How does a binder hold a surface that is half helix and half loop? On this DUF3168 domain-containing protein from Kocuria, small hydrophobic side chains lie among charged and polar groups, so a nanobody must cover carbon without stranding atoms that need hydrogen bonds.

Target: MIPPARRRALTEAVFVEALTTAGMTAGVKRPATFPNSPEFLVLFLNGGDHQNLVTETSTVEVEAWARTKTAALQLMHKATNTLEAASFTRGLREVQEERPPVALDTGVDGWFRYTTGVTAQQRTR

Starting nanobody: EVQLLESGGGLVQAGDSLRLSCAASGRTDIILAVGWFRQAPGKEREFVAAIRRYSGSTYYADSVKGRFTISRDNAKNTVYLQMNSLKPEDTAIYYCAASSVLLPGLNKEAKDYDYWGQGTQVTVSS

Computed backbone of the complex, before any changes:
Amino acid sequence: MIPPARRRALTEAVFVEALTTAGMTAGVKRPATFPNSPEFLVLFLNGGDHQNLVTETSTVEVEAWARTKTAALQLMHKATNTLEAASFTRGLREVQEERPPVALDTGVDGWFRYTTGVTAQQRTR
Amino acid sequence: EVQLLESGGGLVQAGDSLRLSCAASGRTDIILAVGWFRQAPGKEREFVAAIRRYSGSTYYADSVKGRFTISRDNAKNTVYLQMNSLKPEDTAIYYCAASSVLLPGLNKEAKDYDYWGQGTQVTVSS
């Protein structure tokens, strides 16, 4: 049985590697070169429901950061399309955008972001 | 915070092998890639090899391809650098580095890494 914290970390890593393979910069933090970085995605696991010994539903929060609102939304769509289309090997399935992307202030001049959730189901074993 | 500790350095003869280890502790859940860099006296730090945490994809500098192998043991939060057919020009301080962000073109530059170990000396005598 894999501990819940280890399963959550694997989900983020799997998604980040899929996004990176598709040509995007992605991580669990902002790049070390921020604010002088290119556009990027930040992923973090938020509130996985652990109600089932065999199956866990996880929500990965996705933030798309870019220099314009239009670019941030375009990056978000590329990311969610990539994740929904990807074939994952570690028991991840039913990967779907949870809600429409919403713009949020960044608190940093010249940077814009959109945020959404991506849900996935995975076997706990 | 992530802490990295290198070990396995030492003095060897040309043609010998060494294995370096990089043990990670602290917030290891945020490590997505681990790389090795080296710095010879009076020179800039240069990329040696990197491995992605999840896929295990590996990348090597041309100067070490075929001689060095990077590997990982995620259960131990440890990354290894197996160095074979060592040459005097491999003499350097070897640094382990870790990143929480992946670049599509590989994390090949020191600025792409968030966390650094203190280094371990490798000396290859002729």

All structures and outcomes here come from computational prediction, not measurement. Numbering runs sequentially along each chain, without an antibody scheme. Each mutant is built on, and compared with, the best nanobody so far, called the template.

Problem. Would I30->W, L102->R and Y115->E compromise the binder's hold? I30 rests on target V28, L102 meets target V16, E17, T20 and A26, and Y115 hydrogen-bonds to target K29.

Solution. Yes, the predicted hold is far worse. No reliable pose emerges. Arginine may fit poorly on a partly hydrophobic patch, but any of the changes could contribute.

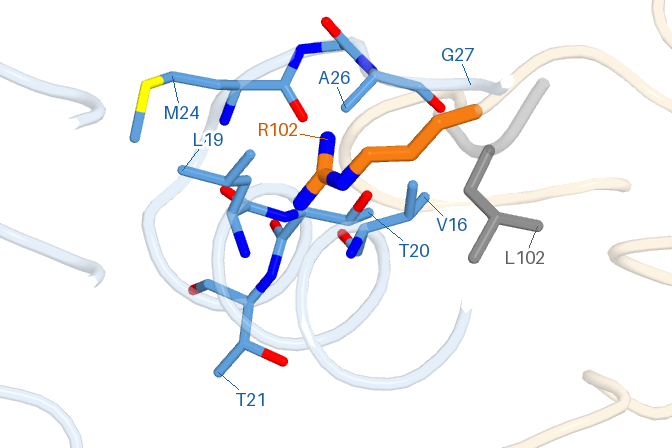
L102->R overlaid on the template's pose near target V16, T20 and A26, with the old side chain gray, the new orange and the target blue. Each close-up shows one of several predicted models, with close polar atoms joined by dashes; the description keeps to bonds found in a majority of the models.

Problem. Would D29->E, L102->V and L103->I strengthen the grip? D29 grazes target A9, L102 spans the target's helix and loop, and L103 lies against target T25.

Solution. No, the modelled grip weakens greatly. V102 keeps the backbone bond to target A26 but loses target E17, I103 only skims target T25, and E29 has no steady partner. The new beta-branched side chains may lack leucine's reach.

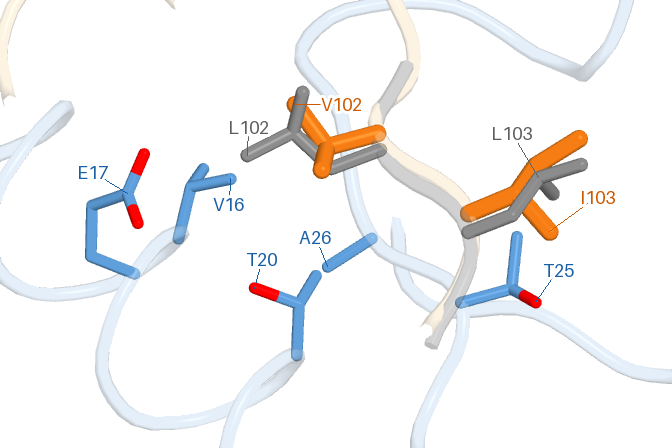
L102->V and L103->I beside target V16, E17, T20, T25 and A26.

Problem. S100->Q with L103->T: gain, loss or wash? S100 pairs its backbone with target V28 and leans on target K29, while L103 covers target T25.

Solution. A predicted loss. Q100 adds packing against target V28, but T103 only brushes target T20 and T25. Binder I30 loses its packing and Y115 its hydrogen bond, so the losses plausibly outweigh the addition.

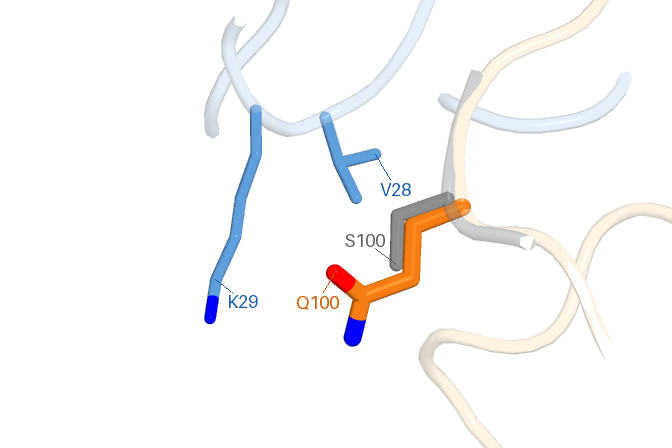
S100->Q beside target V28 and K29.

Problem. L103->Y, where leucine rests on target T25: keep or toss?

Solution. Either, since computed binding hardly moves, and the template stays. Tyrosine also rests on target T25, suggesting that a ring can cover this spot as well as leucine.

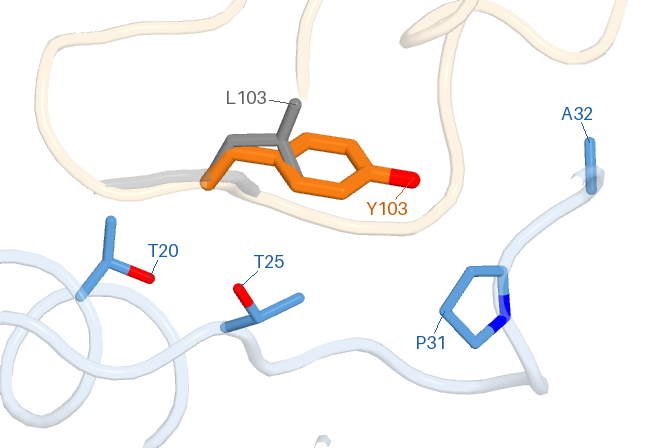
L103->Y near target T20, T25, P31 and A32.

Problem. Would R52->K together with L103->Y loosen the hold? R52, in CDR2, lies against target E17, and L103 against target T25.

Solution. Unlikely; the hold is predicted to tighten, and this mutant becomes the template. Both positions keep their partners. Since tyrosine alone is neutral, lysine probably matters, by itself or in combination, though the contacts do not show why.

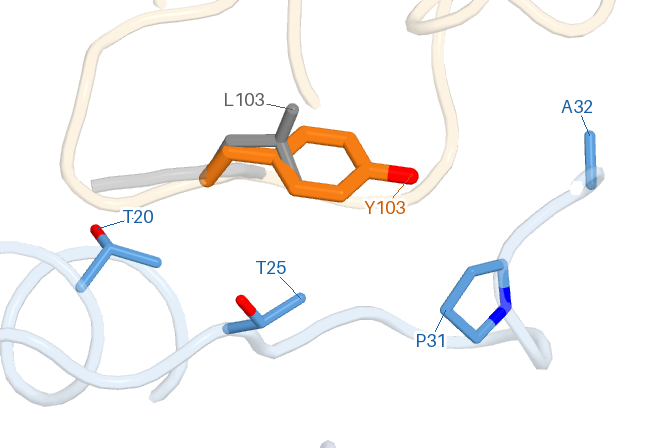
L103->Y in this mutant, with target T20, T25, P31 and A32.

Problem. Do Y54->L, L106->G and D114->E firm up the grip? Y54 covers target L10, A13, V14, E17 and R90, L106 has no steady partner, and D114 grazes target A32.

Solution. Yes, modelled binding strengthens, and all three enter the template. L54 retains target A13, V14 and E17, G106 stays clear, and E114 settles against target A32, perhaps through its extra length. Binder Y115 loses its hydrogen bond. No single change can claim the gain.

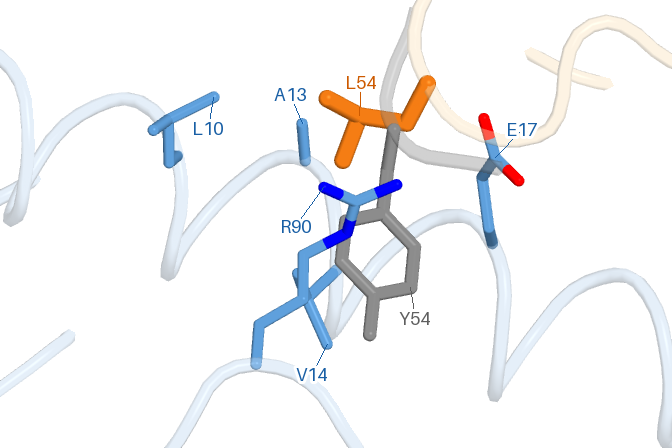
Y54->L beside target L10, A13, V14, E17 and R90.

Problem. A quick check on S55->E and Y115->K: gain, loss or wash? S55 hydrogen-bonds to target E17, and Y115 now just skims target K29.

Solution. A computed wash, so neither is kept. E55 forms a salt bridge with target R90 but sits near the like charge of target E17, and the two effects may cancel. K115 finds no lasting contact, and binder K52 comes off target E17.

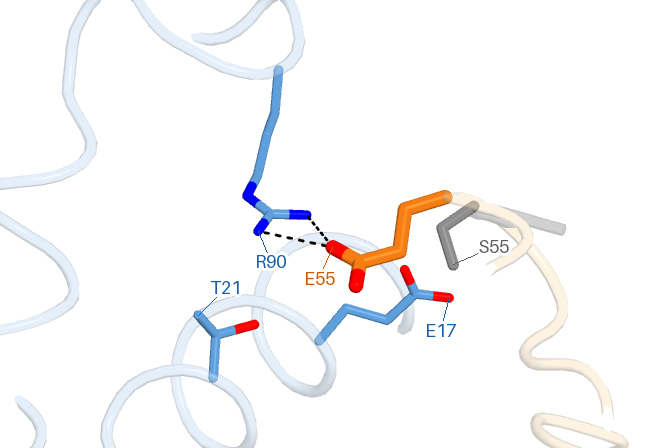
S55->E among target E17, T21 and R90.

Problem. Keep or toss Y113->V, at a CDR3 position that only brushes target A32?

Solution. Keep; predicted binding improves, and V113 joins the template. Valine touches target A32 just as lightly. Nearby, binder Y115 regains its bond to target K29 while E114 eases off target A32, so the benefit may be indirect, through how the loop sits.

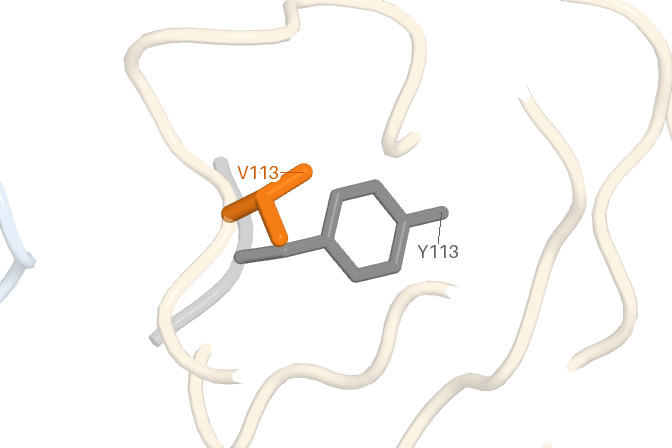
Y113->V, with no target residue close enough to draw.

Problem. Would S100->I, V101->R and Y103->L undermine the hold? S100 meets target V28 and K29, V101 sits on target G27 and P31, and Y103 covers target T25.

Solution. Yes, the expected hold is far weaker. The mutant has no dependable pose. Leucine has already served at 103, so suspicion falls on the other two changes, which may crowd the closely paired backbones.

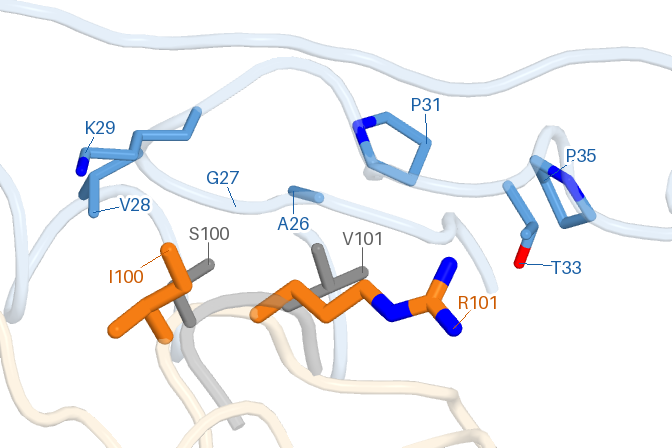
V101->R and S100->I near target G27, V28, K29 and P31.

Problem. Does Y103->T, replacing the ring on target T25, strengthen the grip?

Solution. No, the computed grip weakens. Threonine makes only glancing contact with target T20 and T25. It is probably too short to cover what leucine and tyrosine both reach.

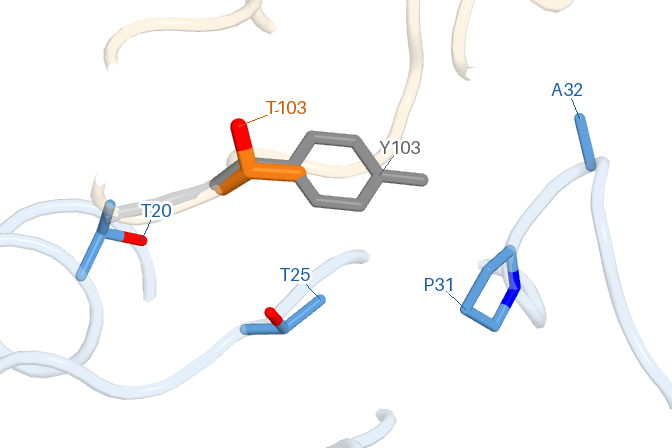
Y103->T near target T20, T25, P31 and A32.

Problem. Gain, loss or wash for L54->Y with Y115->E? L54 lies on target A13, V14 and E17, and Y115 bonds to target K29.

Solution. A wash in the prediction, leaving the template unchanged. Y54 covers the same helix residues, while E115 makes no steady contact. The bond to target K29 appears dispensable, and an opposite charge does not guarantee a salt bridge.

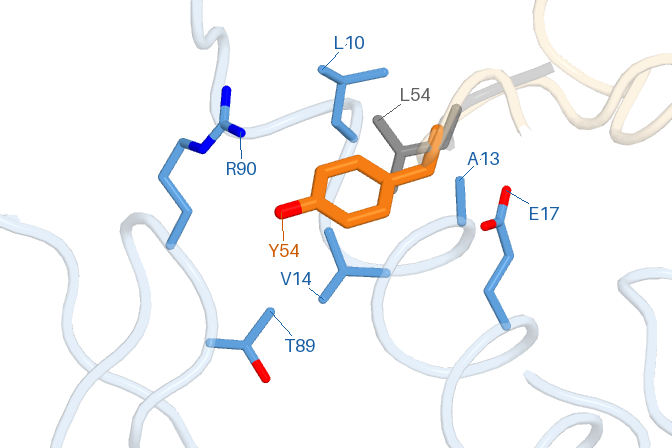
L54->Y beside target A13, V14, E17 and R90.

Problem. V101->P, D112->L and V113->D: keep or toss? V101 nestles against target G27 and P31, D112 grazes target A32 and T33, and V113 brushes target A32.

Solution. Toss; modelled binding worsens sharply. No trustworthy pose remains. Proline might distort the backbone between two residues that hydrogen-bond to the target, although the other changes cannot be cleared.

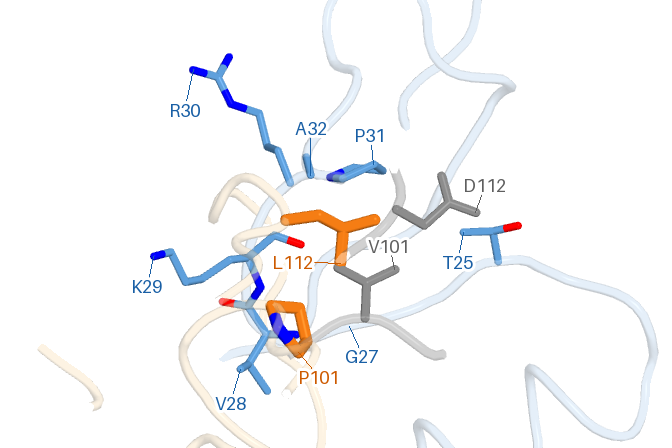
V101->P and D112->L overlaid on the template's pose near target G27, P31 and A32.

Problem. Would L54->Y alone compromise the hold, given that leucine contacts target A13, V14 and E17?

Solution. Unlikely; the predicted hold is about the same, and leucine stays. Tyrosine additionally reaches target L10, without evident benefit. This suggests that the earlier gain involving position 54 owes something to the accompanying changes.

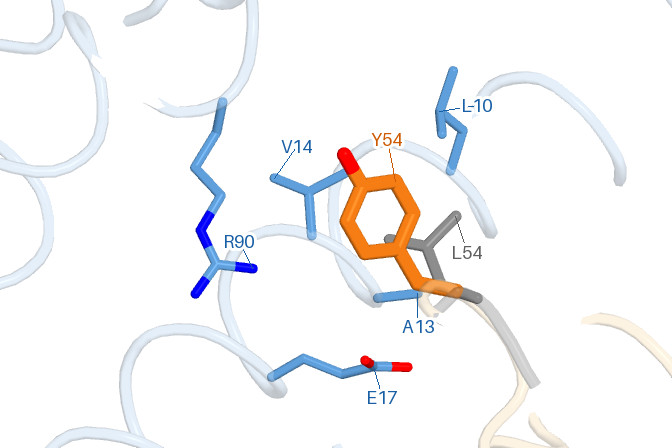
L54->Y with target L10, A13, V14, E17 and R90.

Problem. Would E114->G improve the grip? In this template, E114 lightly touches target K29 and A32.

Solution. No, expected binding stays roughly level, and glutamate remains. G114 has no steady contact and binder Y115 loses its hydrogen bond, while binder L32 picks up target V28. The side chain at 114 seems to contribute little here.

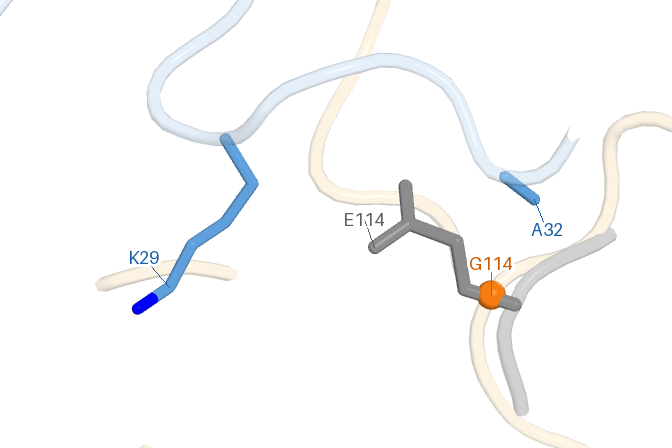
E114->G near target K29 and A32.

Problem. D112->H, where aspartate skims target A32 and T33: gain, loss or wash?

Solution. A predicted wash, so the template stands. Histidine skims the same pair, and such a peripheral position probably cares little about losing its negative charge.

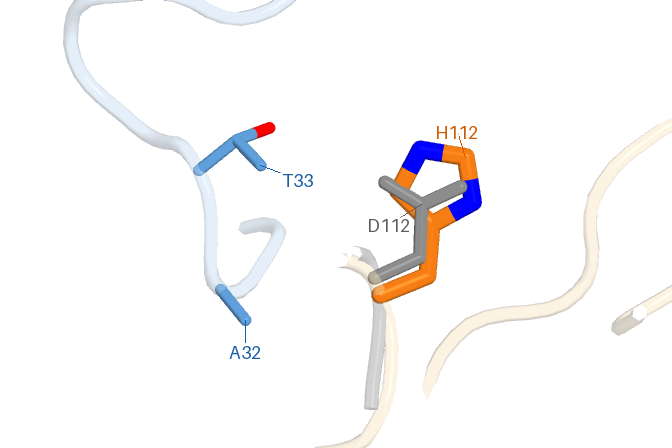
D112->H beside target A32 and T33.

Problem. Keep or toss V101->Q with E114->W? V101 rests on target G27 and P31, and E114 grazes target K29 and A32.

Solution. Toss; computed binding worsens. Yet Q101 contacts target T25, A26 and P31, W114 covers target K29, P31 and A32, and each hydrogen-bonds to the target's backbone. Position 101 leaves target G27, however, and binder P104 leaves target T25. The added contacts may come at the cost of the loop's close fit.

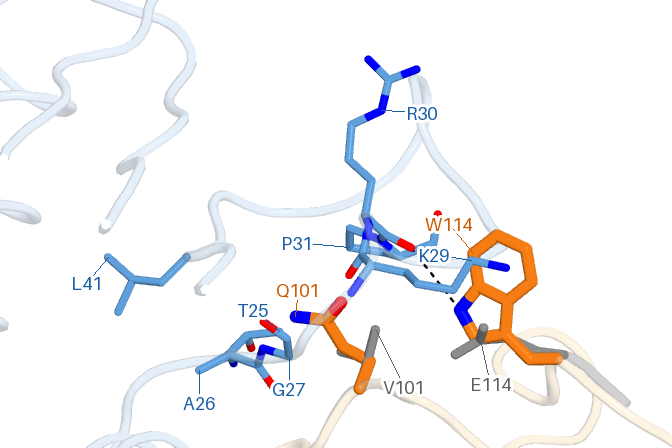
V101->Q and E114->W among target T25, A26, G27, K29, R30 and P31.

The best design carries R52->K, Y54->L, L103->Y, L106->G, Y113->V and D114->E, and is predicted to bind far better than the starting nanobody.

Final sequence: EVQLLESGGGLVQAGDSLRLSCAASGRTDIILAVGWFRQAPGKEREFVAAIKRLSGSTYYADSVKGRFTISRDNAKNTVYLQMNSLKPEDTAIYYCAASSVLYPGGNKEAKDVEYWGQGTQVTVSS

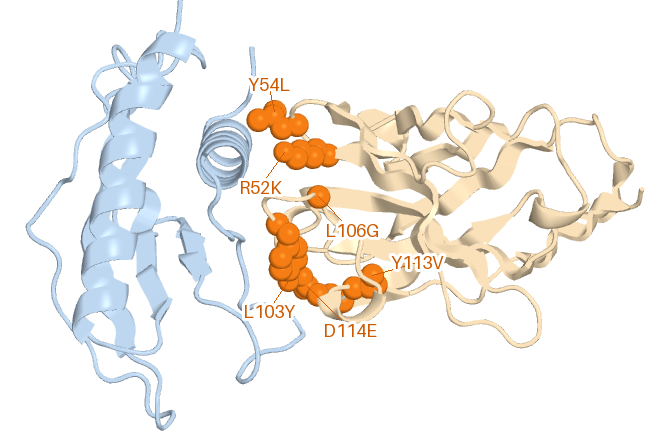
The final complex, with the target pale blue, the binder pale orange and the changed side chains as orange spheres.

What, then, does this target want? The predictions favor a CDR3 laid along the target's loop, with backbone hydrogen bonds from binder S100 to target V28 and from binder L102 to target A26. They favor compact valine at 101, leucine at 102 reaching the helix, and tyrosine or leucine at 103 over target T25, with binder P104 against target G23 to T25.

On the helix, the favored binder has L32 against target A13 and V16, leucine or tyrosine at 54, and K52 and S55 meeting target E17. At the edge, valine is preferred to tyrosine at binder position 113, while 112, 114 and 115 tolerate some variety.

The predictions argue against threonine at 103 and urge caution at 100 to 102: every mutant altered there fares worse, though always with other changes alongside. Preserving that snug stretch appears to matter more than adding contacts.